# Mutations in an antibody Fv directed at a Gag-pol polyprotein

The target sequence, from the Gag-pol polyprotein of Dreissena polymorpha, is: MIREVTTNDQIKLSTRIPTLPSFDGKNFEEWKLEAVCMMRTGLYSDYAVSQAIRNSLKGDTRRILLTIKPSESAEEFIAKMTEKFGEMKSGERIV

The starting Fv, with each chain numbered sequentially, is: VH: QVQLLQSGAELVRPGASVTLSCKASGYTFTKSHIHWVKQTPVRGLDWIGAFVPRLDDSASNQKVKGRAILTADKSSSTAYMELRSLTSEDSAVYYCTRLGNYLSLDVWGTGTTVTVSS VL: DVLMTQTPLSLPVSLGGQASISCRSSQSLLTKLGDTYLEWYLQKPGQSPKLLIYKVSNRYSGVPDRFSGSGSGTDFTLKISRVETEDLGVYYCFQGLYGLETFGGGTKLEIK

Predicted starting complex, target first:
């Protein structure tokens, strides 16, 4: 399916819900990179990105959904995921 | 080594269309995005749009008003930009570049010069 | 739209000297993830642009440590110590705020 990009004053957002790689608790940094890349396209609404994130969570990782408020943006969602699943090996994140 | 090899120079008439190619090698094509950038002496570098191979989806700058059609052939690791309804303002060097590690344009193509003359 | 304003437009410098290039954005580039996607590129004469700095201050692989980036929010700086002839060309800042990607107008670094 080919996305239409309009000639109007701004990029017309896709009505599709995009996909992200499945996240089962492993390779969080790789998953986060894909999520941020998707947001960086500007092609998808905040709602669509949030749905893509929800749909990508598998198994026990879905428990994070209990902490996500309806008012939180996709970016805030990823921030909470980073807090819970982020890798602790840099000097900025004291082990 | 990662490379982006672009098609050769194009001389075209106003109102015509042109298709530029960008062949990627040295990395997994679907793990990165391809961005297109226009360069003129007056305006410098201008972002045109991006193609996302994993999603088979694209976005482009409103300045091109839907005249840029971004596609790819995954089997040949080649991205394409078709520019339609060309005018003299479209005369430029066009680069493809990879949005890769750390979300940066870390590899740039060789550039394709497009000249639109009446 | 995010406007990126670079100064100066032309920067003459002595070999071995120091150069400083400013980039200012029309809005904050800080994301809620704490990252700022502000990058610097060098285009040498007759060549394609090349990445120097990503996320404000991180040098890309193979970039000498005489290049440094700094700044936050709307104000960013690229500094080059001990300028060499291979550093000559046009420097561009770039911001990757979601869906609003914009280059600065460029700064030509040249020898006095």
């Amino acid at each position: 399916m080919i996305r239409e990009v309009t000639t109007n004053d701004q990029i017309k957002l896709s009505t599709r819900i995009p996909t992200l790689p499945s996240f089962d608790g492993k390779n969080f940094e790789e998953w986060k990179l894909e999520a941020v890349c998707m947001m960086r396209t500007g092609l998808y609404s905040d709602y669509a990105v949030s749905q893509a994130i929800r749909n990508s969570l598998k198994g026990d990782t879905r428990r994070i959904l209990l902490t996500i408020k309806p008012s939180e943006s996709a970016e805030e969602f990823i921030a909470k995921m980073t807090e819970k699943f982020g890798e602790m090996k840099s000097g900025e994140r004291i082990v | 080594q990662v490379q982006l090899l672009q098609s050769g120079a194009e001389l075209v008439r106003p109102g015509a269309s042109v298709t530029l190619s960008c062949k990627a090698s040295g990395y997994t094509f679907t793990k990165s995005h391809i961005h297109w950038v226009k360069q003129t002496p007056v305006r410098g570098l201008d972002w045109i749009g991006a193609f996302v191979p994993r999603l088979d989806d694209s976005a482009s700058n409103q300045k091109v008003k839907g005249r840029a059609i971004l596609t790819a052939d995954k089997s040949s690791s080649t991205a394409y930009m078709e520019l339609r309804s060309l005018t003299s303002e479209d005369s430029a060097v066009y680069y493809c570049t990879r949005l890769g590690n750390y979300l940066s344009l870390d590899v740039w193509g060789t550039g394709t010069t497009v000249t639109v003359s009446s | 739209d995010v406007l990126m304003t670079q100064t100066p437009l032309s920067l003459p410098v002595s070999l071995g000297g120091q150069a400083s290039i400013s980039c200012r954005s029309s809005q904050s580039l800080l994301t809620k993830l704490g990252d700022t996607y502000l990058e610097w590129y060098l285009q040498k004469p007759g060549q394609s642009p090349k990445l120097l700095i990503y996320k404000v201050s991180n040098r890309y692989s193979g970039v000498p440590d005489r290049f440094s980036g700094s700044g936050s929010g709307t104000d960013f700086t690229l500094k080059i110590s001990r300028v060499e002839t291979e550093d000559l060309g046009v420097y561009y800042c770039f911001q990757g705020l979601y869906g609003l990607e914009t280059f600065g107008g460029g700064t030509k670094l040249e020898i006095k």

Every structure and outcome described here is a computational prediction, not a measurement.

## Light-chain Glu39 to Thr

Light-chain Glu39 to Thr, in CDR-L1, underperforms the starting design in silico by a wide margin, so the start remains the incumbent. The glutamate forms a salt bridge with target Arg40, whereas the mutant cannot be placed reliably on the target. Threonine is short and neutral, which suggests that the lost charge pair matters.

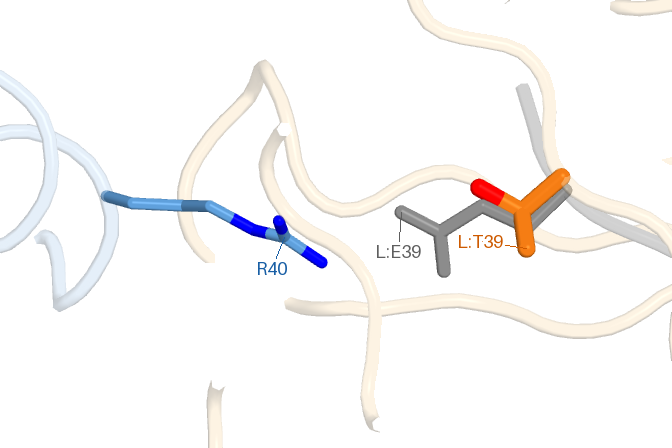
Light-chain Glu39 to Thr, overlaid on the earlier pose near Arg40, with the old side chain gray, the new one orange and target residues blue. Here and below, any dashes link polar atoms that lie close in one sampled model; the text goes by what most predictions agree on, which may be fewer bonds.

## Heavy-chain Leu55 to Arg and Asp56 to Glu

With heavy-chain Leu55 to Arg and Asp56 to Glu, both in CDR-H2, the mutant underperforms in silico and is dropped. Leu55 rests against target Tyr44 and hydrogen-bonds through its backbone to target Arg16, while Asp56 has no consistent contact. The mutant's pose is uncertain. A positive charge near Arg16 may be unwelcome, but the two mutations cannot be separated.

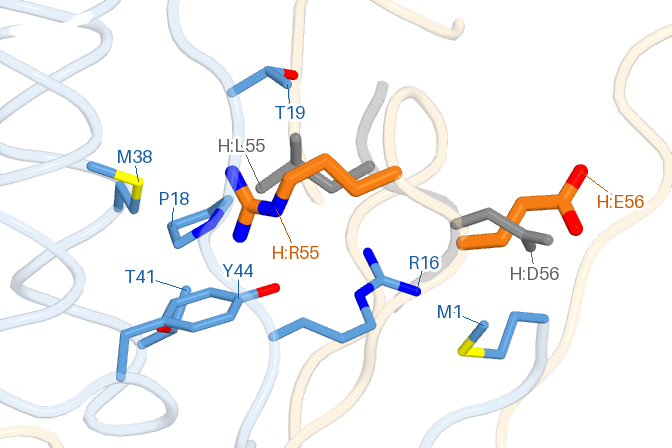
Heavy-chain Leu55 to Arg and Asp56 to Glu, overlaid on the earlier pose near target Arg16, Pro18, Met38 and Tyr44.

## Light-chain Glu39 to Lys and Gly99 to Leu

Pairing light-chain Glu39 to Lys with Gly99 to Leu gives a mutant that badly underperforms in silico and is discarded. No dependable pose emerges. Lysine puts a like charge where glutamate paired with target Arg40, and leucine adds bulk where the CDR-L3 glycine only grazes target Met39, Arg40 and Gly42. Either could be responsible, although the earlier threonine mutant makes the loss of Glu39 a plausible cause.

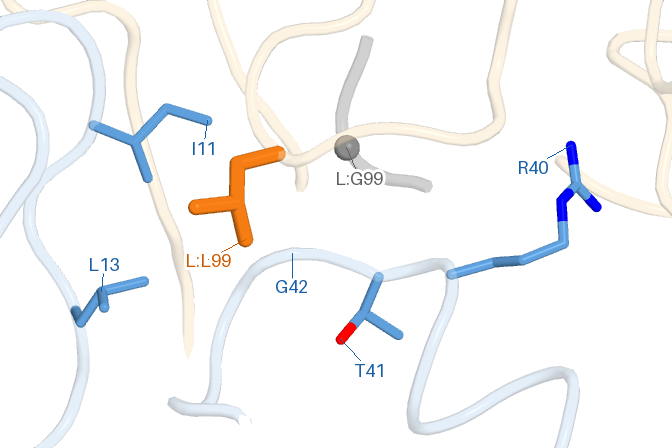
Light-chain Gly99 to Leu, with target Ile11, Leu13, Arg40, Thr41 and Gly42.

## Heavy-chain Ser104 to Asn

Heavy-chain Ser104 to Asn, in CDR-H3, performs on a par with the incumbent in silico and is not adopted. Both small polar residues make only glancing contact with target Arg40, so the exchange appears to alter little.

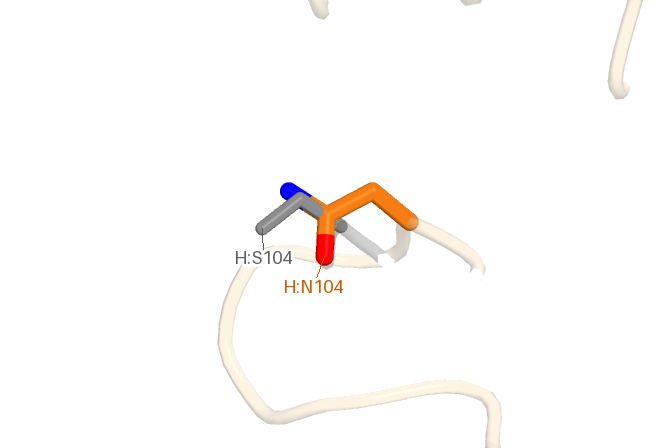
Heavy-chain Ser104 to Asn, with no target residue near enough to be drawn.

## Light-chain Thr31 to His

The light-chain Thr31 to His mutant, altered in CDR-L1, underperforms severely in silico and is set aside. Threonine only brushes target Glu75, yet with histidine the complex has no trustworthy pose. So marginal a contact does not explain the result, though the larger ring might disturb the loop.

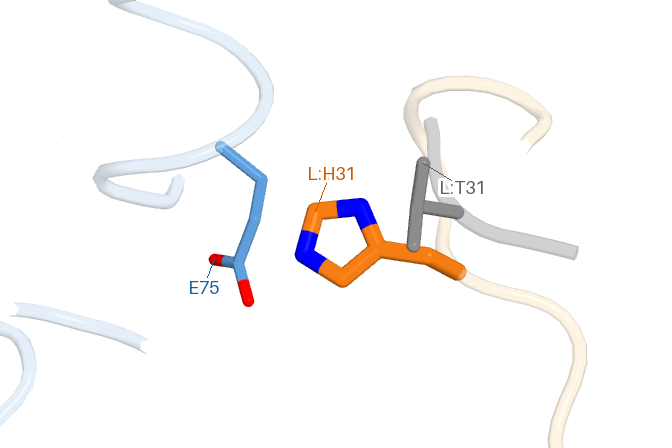
Light-chain Thr31 to His, beside target Glu75.

## Light-chain Tyr98 to Arg

Light-chain Tyr98 to Arg, in CDR-L3, outperforms the starting design in silico and becomes the incumbent. Tyrosine lies against target Met39, Arg40 and Glu75 and hydrogen-bonds to the last of these. Arginine gives up that packing for a salt bridge with Glu75, suggesting that this acidic site prefers a complementary charge.

New contacts elsewhere may also contribute: heavy-chain Leu55 meets target Met38, heavy-chain Gln62 meets target Ile11, and light-chain Leu100 meets target Gln10.

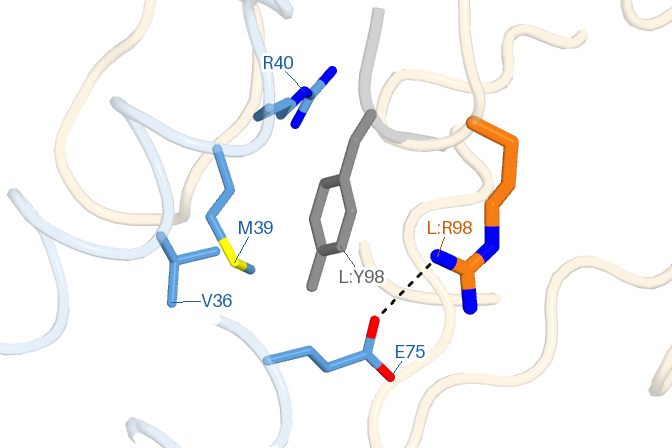
Light-chain Tyr98 to Arg, with target Val36, Met39, Arg40 and Glu75.

## Heavy-chain Asp57 to Gly and light-chain Glu39 to Thr

Combined, heavy-chain Asp57 to Gly and light-chain Glu39 to Thr greatly underperform the incumbent in silico, and neither is kept. Asp57, in CDR-H2, forms a salt bridge with target Arg16, hydrogen-bonds to target Ser14 and Tyr44, and touches target Leu43. Glycine has no side chain for these roles, the bridge from Glu39 to target Arg40 is also forfeited, and the pose becomes uncertain. Because Glu39 to Thr is already damaging alone, the cost of losing Asp57 remains unknown.

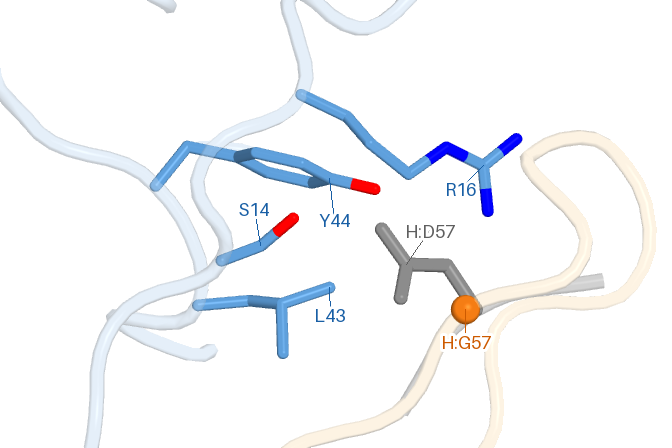
Heavy-chain Asp57 to Gly, overlaid on the earlier pose near target Ser14, Arg16, Leu43 and Tyr44.

## Light-chain Lys32 to Pro

In silico, light-chain Lys32 to Pro roughly matches the incumbent, which stays in place. This CDR-L1 lysine forms a salt bridge with target Glu76 and a backbone hydrogen bond to target Glu75. Proline makes neither but still lies against both glutamates, while neighbouring light-chain Leu33 loses touch with target Ala79. These polar bonds seem dispensable, perhaps because proline's rigidity compensates.

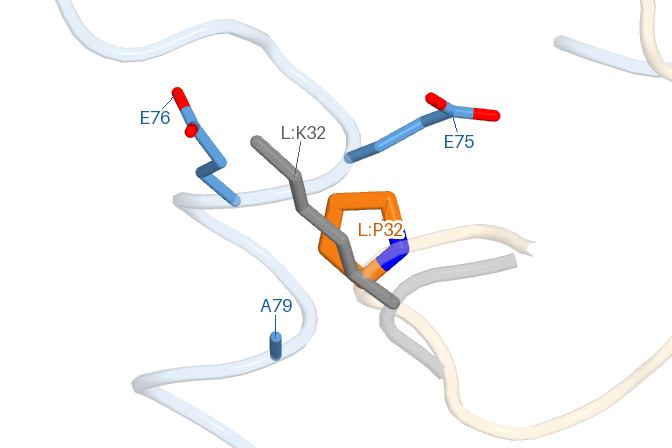
Light-chain Lys32 to Pro, with target Glu75, Glu76 and Ala79.

## Heavy-chain Leu99 to Glu

Heavy-chain Leu99 to Glu, in CDR-H3, strongly underperforms in silico and is rejected. Leucine sits against target Cys37 and Arg40, whereas the glutamate mutant finds no reliable pose. An acid might seem a natural partner for Arg40, but light-chain Glu39 already fills that role. Burying another carboxylate in place of a hydrophobic side chain is probably costly.

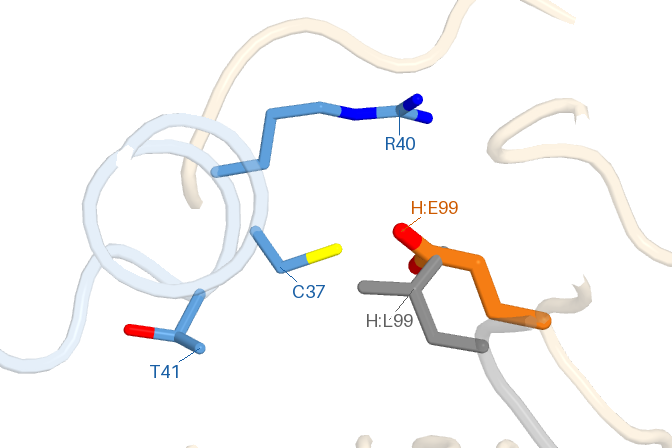
Heavy-chain Leu99 to Glu, with target Cys37, Arg40 and Thr41.

## Light-chain Leu97 to Tyr and Leu100 to Ile

Light-chain Leu97 to Tyr and Leu100 to Ile, both in CDR-L3, leave performance in silico essentially unchanged and are not taken forward. Leu97 contacts target Met39 and Arg40; tyrosine keeps Met39 and trades Arg40 for packing and a hydrogen bond with target Glu75. Isoleucine extends the contact at position 100 from target Gln10 to Asp9 and Ile11 as well. Heavy-chain Leu55 meanwhile parts from target Met38, so gains and losses may cancel.

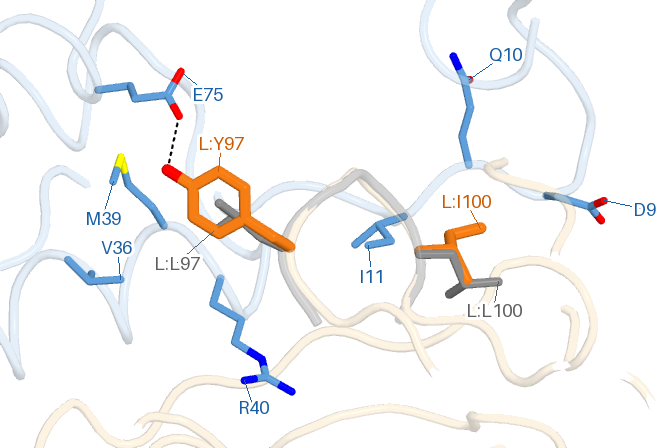
Light-chain Leu97 to Tyr and Leu100 to Ile, with target Asp9, Gln10, Ile11, Met39, Arg40 and Glu75.

## Heavy-chain Gly100 to Tyr

The mutant carrying heavy-chain Gly100 to Tyr outperforms the incumbent in silico and replaces it. The CDR-H3 glycine makes no persistent contact, but tyrosine reaches Leu33 on a target helix. The ring probably helps by covering hydrophobic surface, and replacing glycine may also steady the loop.

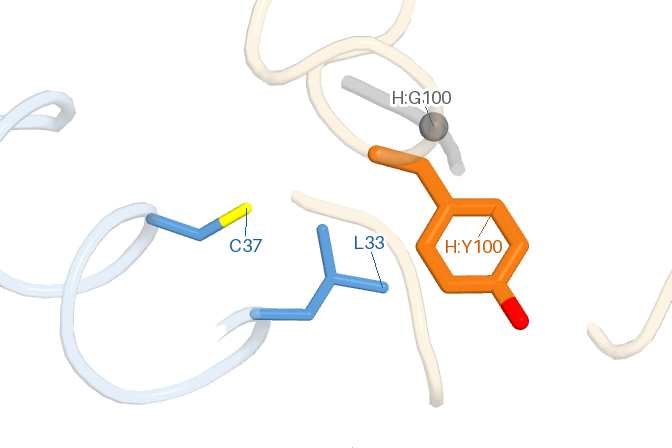
Heavy-chain Gly100 to Tyr, with target Leu33 and Cys37.

## Light-chain Leu33 to Pro and Gly96 to Ser

Introducing light-chain Leu33 to Pro with Gly96 to Ser yields a mutant that underperforms heavily in silico, so the incumbent stands. The CDR-L1 leucine nestles against target Glu75, Ile78 and Ala79, and proline no longer reaches Ile78. In CDR-L3, Ser96 still hydrogen-bonds to target Arg40, but the backbone bond made by glycine is gone.

The Fv also shifts. Light-chain Asp35 gains a salt bridge with target Lys32, while heavy-chain His33 loses its hydrogen bond to target Thr41, and heavy-chain Trp47 and Leu55 leave target Ile11 and Met38, respectively. Either mutation could drive this rearrangement.

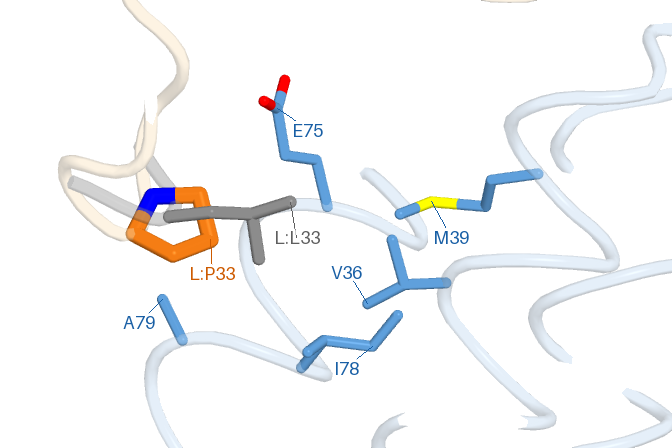
Light-chain Leu33 to Pro, with target Glu75, Ile78 and Ala79.

## Heavy-chain Leu103 to Ala and light-chain Leu97 to Tyr

Together, heavy-chain Leu103 to Ala and light-chain Leu97 to Tyr outperform the incumbent in silico by a large margin, and both are carried forward. In CDR-H3, alanine relinquishes target Leu33 but keeps the contact with target Val36 and the backbone hydrogen bond to target Arg40. Tyr97 again exchanges Arg40 for target Glu75 while retaining target Met39.

Elsewhere, heavy-chain Arg54 gains packing against target Glu34, heavy-chain His33 loses packing against target Thr41, and heavy-chain Leu55 leaves target Pro18 and Met38. These contacts do not readily explain so large a gain. Alanine may ease crowding near heavy-chain Tyr100, but neither mutation is tested alone.

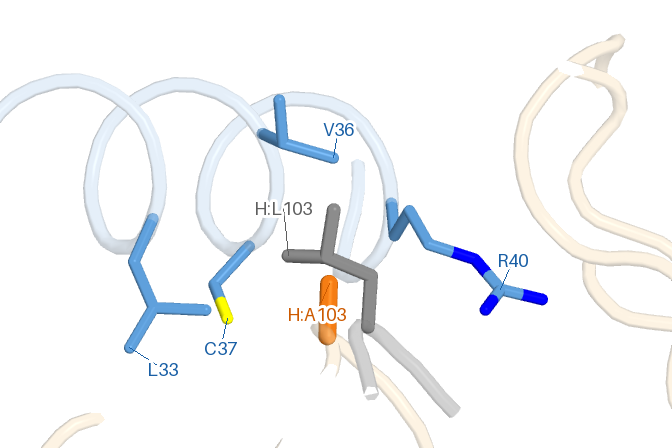
Heavy-chain Leu103 to Ala, with target Leu33, Val36, Cys37 and Arg40.

## Heavy-chain Val52 to Ile

Heavy-chain Val52 to Ile, in CDR-H2, is about level with the incumbent in silico and is not retained. Valine skims target Thr41 and Leu43, and the longer isoleucine settles against both. The site evidently has room for an extra carbon without rewarding it.

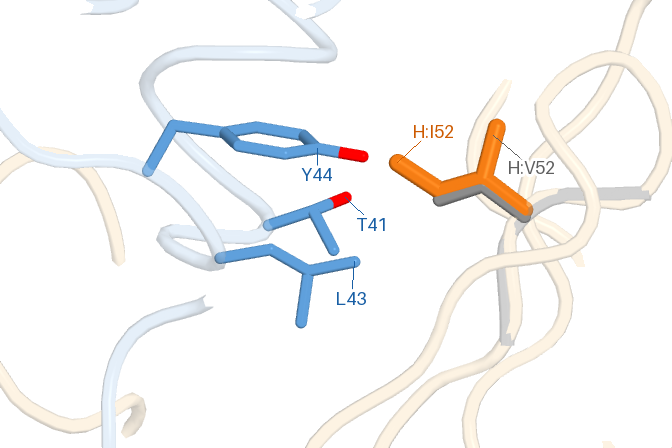
Heavy-chain Val52 to Ile, with target Thr41, Leu43 and Tyr44.

## Heavy-chain His33 to Asn and light-chain Tyr37 to Trp

With heavy-chain His33 to Asn and light-chain Tyr37 to Trp, the design underperforms sharply in silico, leaving the incumbent unchanged. The CDR-H1 histidine hydrogen-bonds to target Glu34 and Thr41 and touches target Cys37, whereas asparagine engages only Thr41. In CDR-L1, tryptophan preserves the tyrosine's contacts with target Val36 and Arg40.

Heavy-chain Leu55 and Leu99 regain target Pro18 and Arg40, respectively. However, heavy-chain His35 and Gln62 lose hydrogen bonds to target Thr41 and Gln10, and heavy-chain Arg54 loses its packing against Glu34. A weakened polar network is a plausible cause, though tryptophan's bulk cannot be excluded.

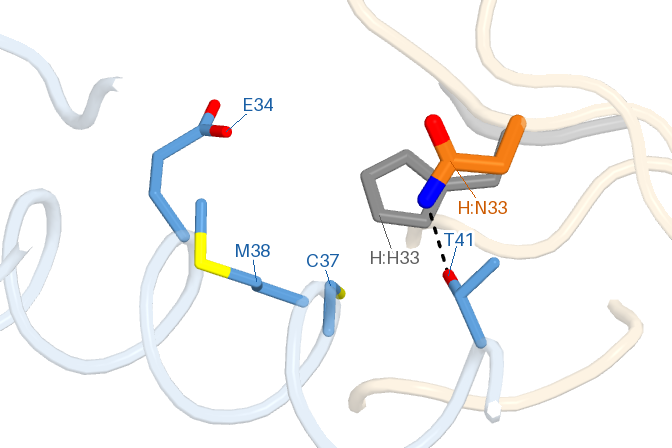
Heavy-chain His33 to Asn, with target Glu34, Cys37, Met38 and Thr41.

## The resulting design and what the target favors

The best design combines heavy-chain Gly100 to Tyr and Leu103 to Ala with light-chain Leu97 to Tyr and Tyr98 to Arg. It far outperforms the start in silico, and its interface is predicted with confidence.

Its sequence is: VH: QVQLLQSGAELVRPGASVTLSCKASGYTFTKSHIHWVKQTPVRGLDWIGAFVPRLDDSASNQKVKGRAILTADKSSSTAYMELRSLTSEDSAVYYCTRLYNYASLDVWGTGTTVTVSS VL: DVLMTQTPLSLPVSLGGQASISCRSSQSLLTKLGDTYLEWYLQKPGQSPKLLIYKVSNRYSGVPDRFSGSGSGTDFTLKISRVETEDLGVYYCFQGYRGLETFGGGTKLEIK

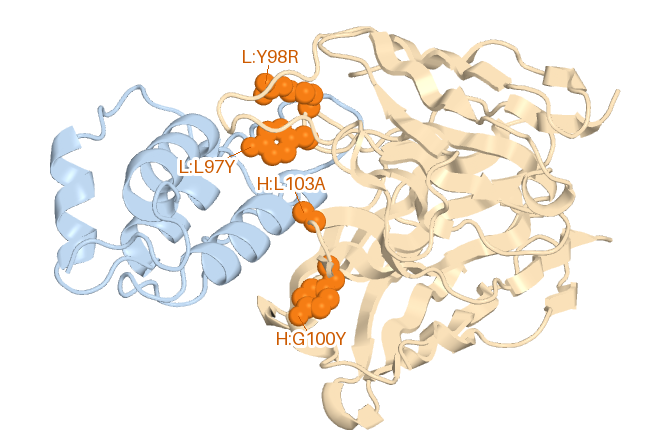
The final complex, with the target pale blue, the binder pale orange and side chains that differ from the start as orange spheres.

The predictions favor an acid at light-chain 39 facing target Arg40, which is also held by the backbones of light-chain Gly96 and heavy-chain Ala103. At target Glu75 they favor arginine at light-chain 98. The helical patch of target Leu33, Val36 and Cys37 suits uncharged packing, with tyrosine at heavy-chain 100 and leucine at heavy-chain 99. Alanine at heavy-chain 103 and tyrosine at light-chain 97 are supported as a pair.

The modelled interface also uses heavy-chain His33 and Arg54 at target Glu34, heavy-chain Leu55 and Asp57 at target Arg16 and Tyr44, and light-chain Leu33 at target Ile78. Keeping these is prudent, although none is mutated alone. Heavy-chain 52 and 104 and light-chain 32 tolerate the replacements tried. The predictions argue most clearly against removing the acid at light-chain 39, placing one at heavy-chain 99, or putting histidine at light-chain 31.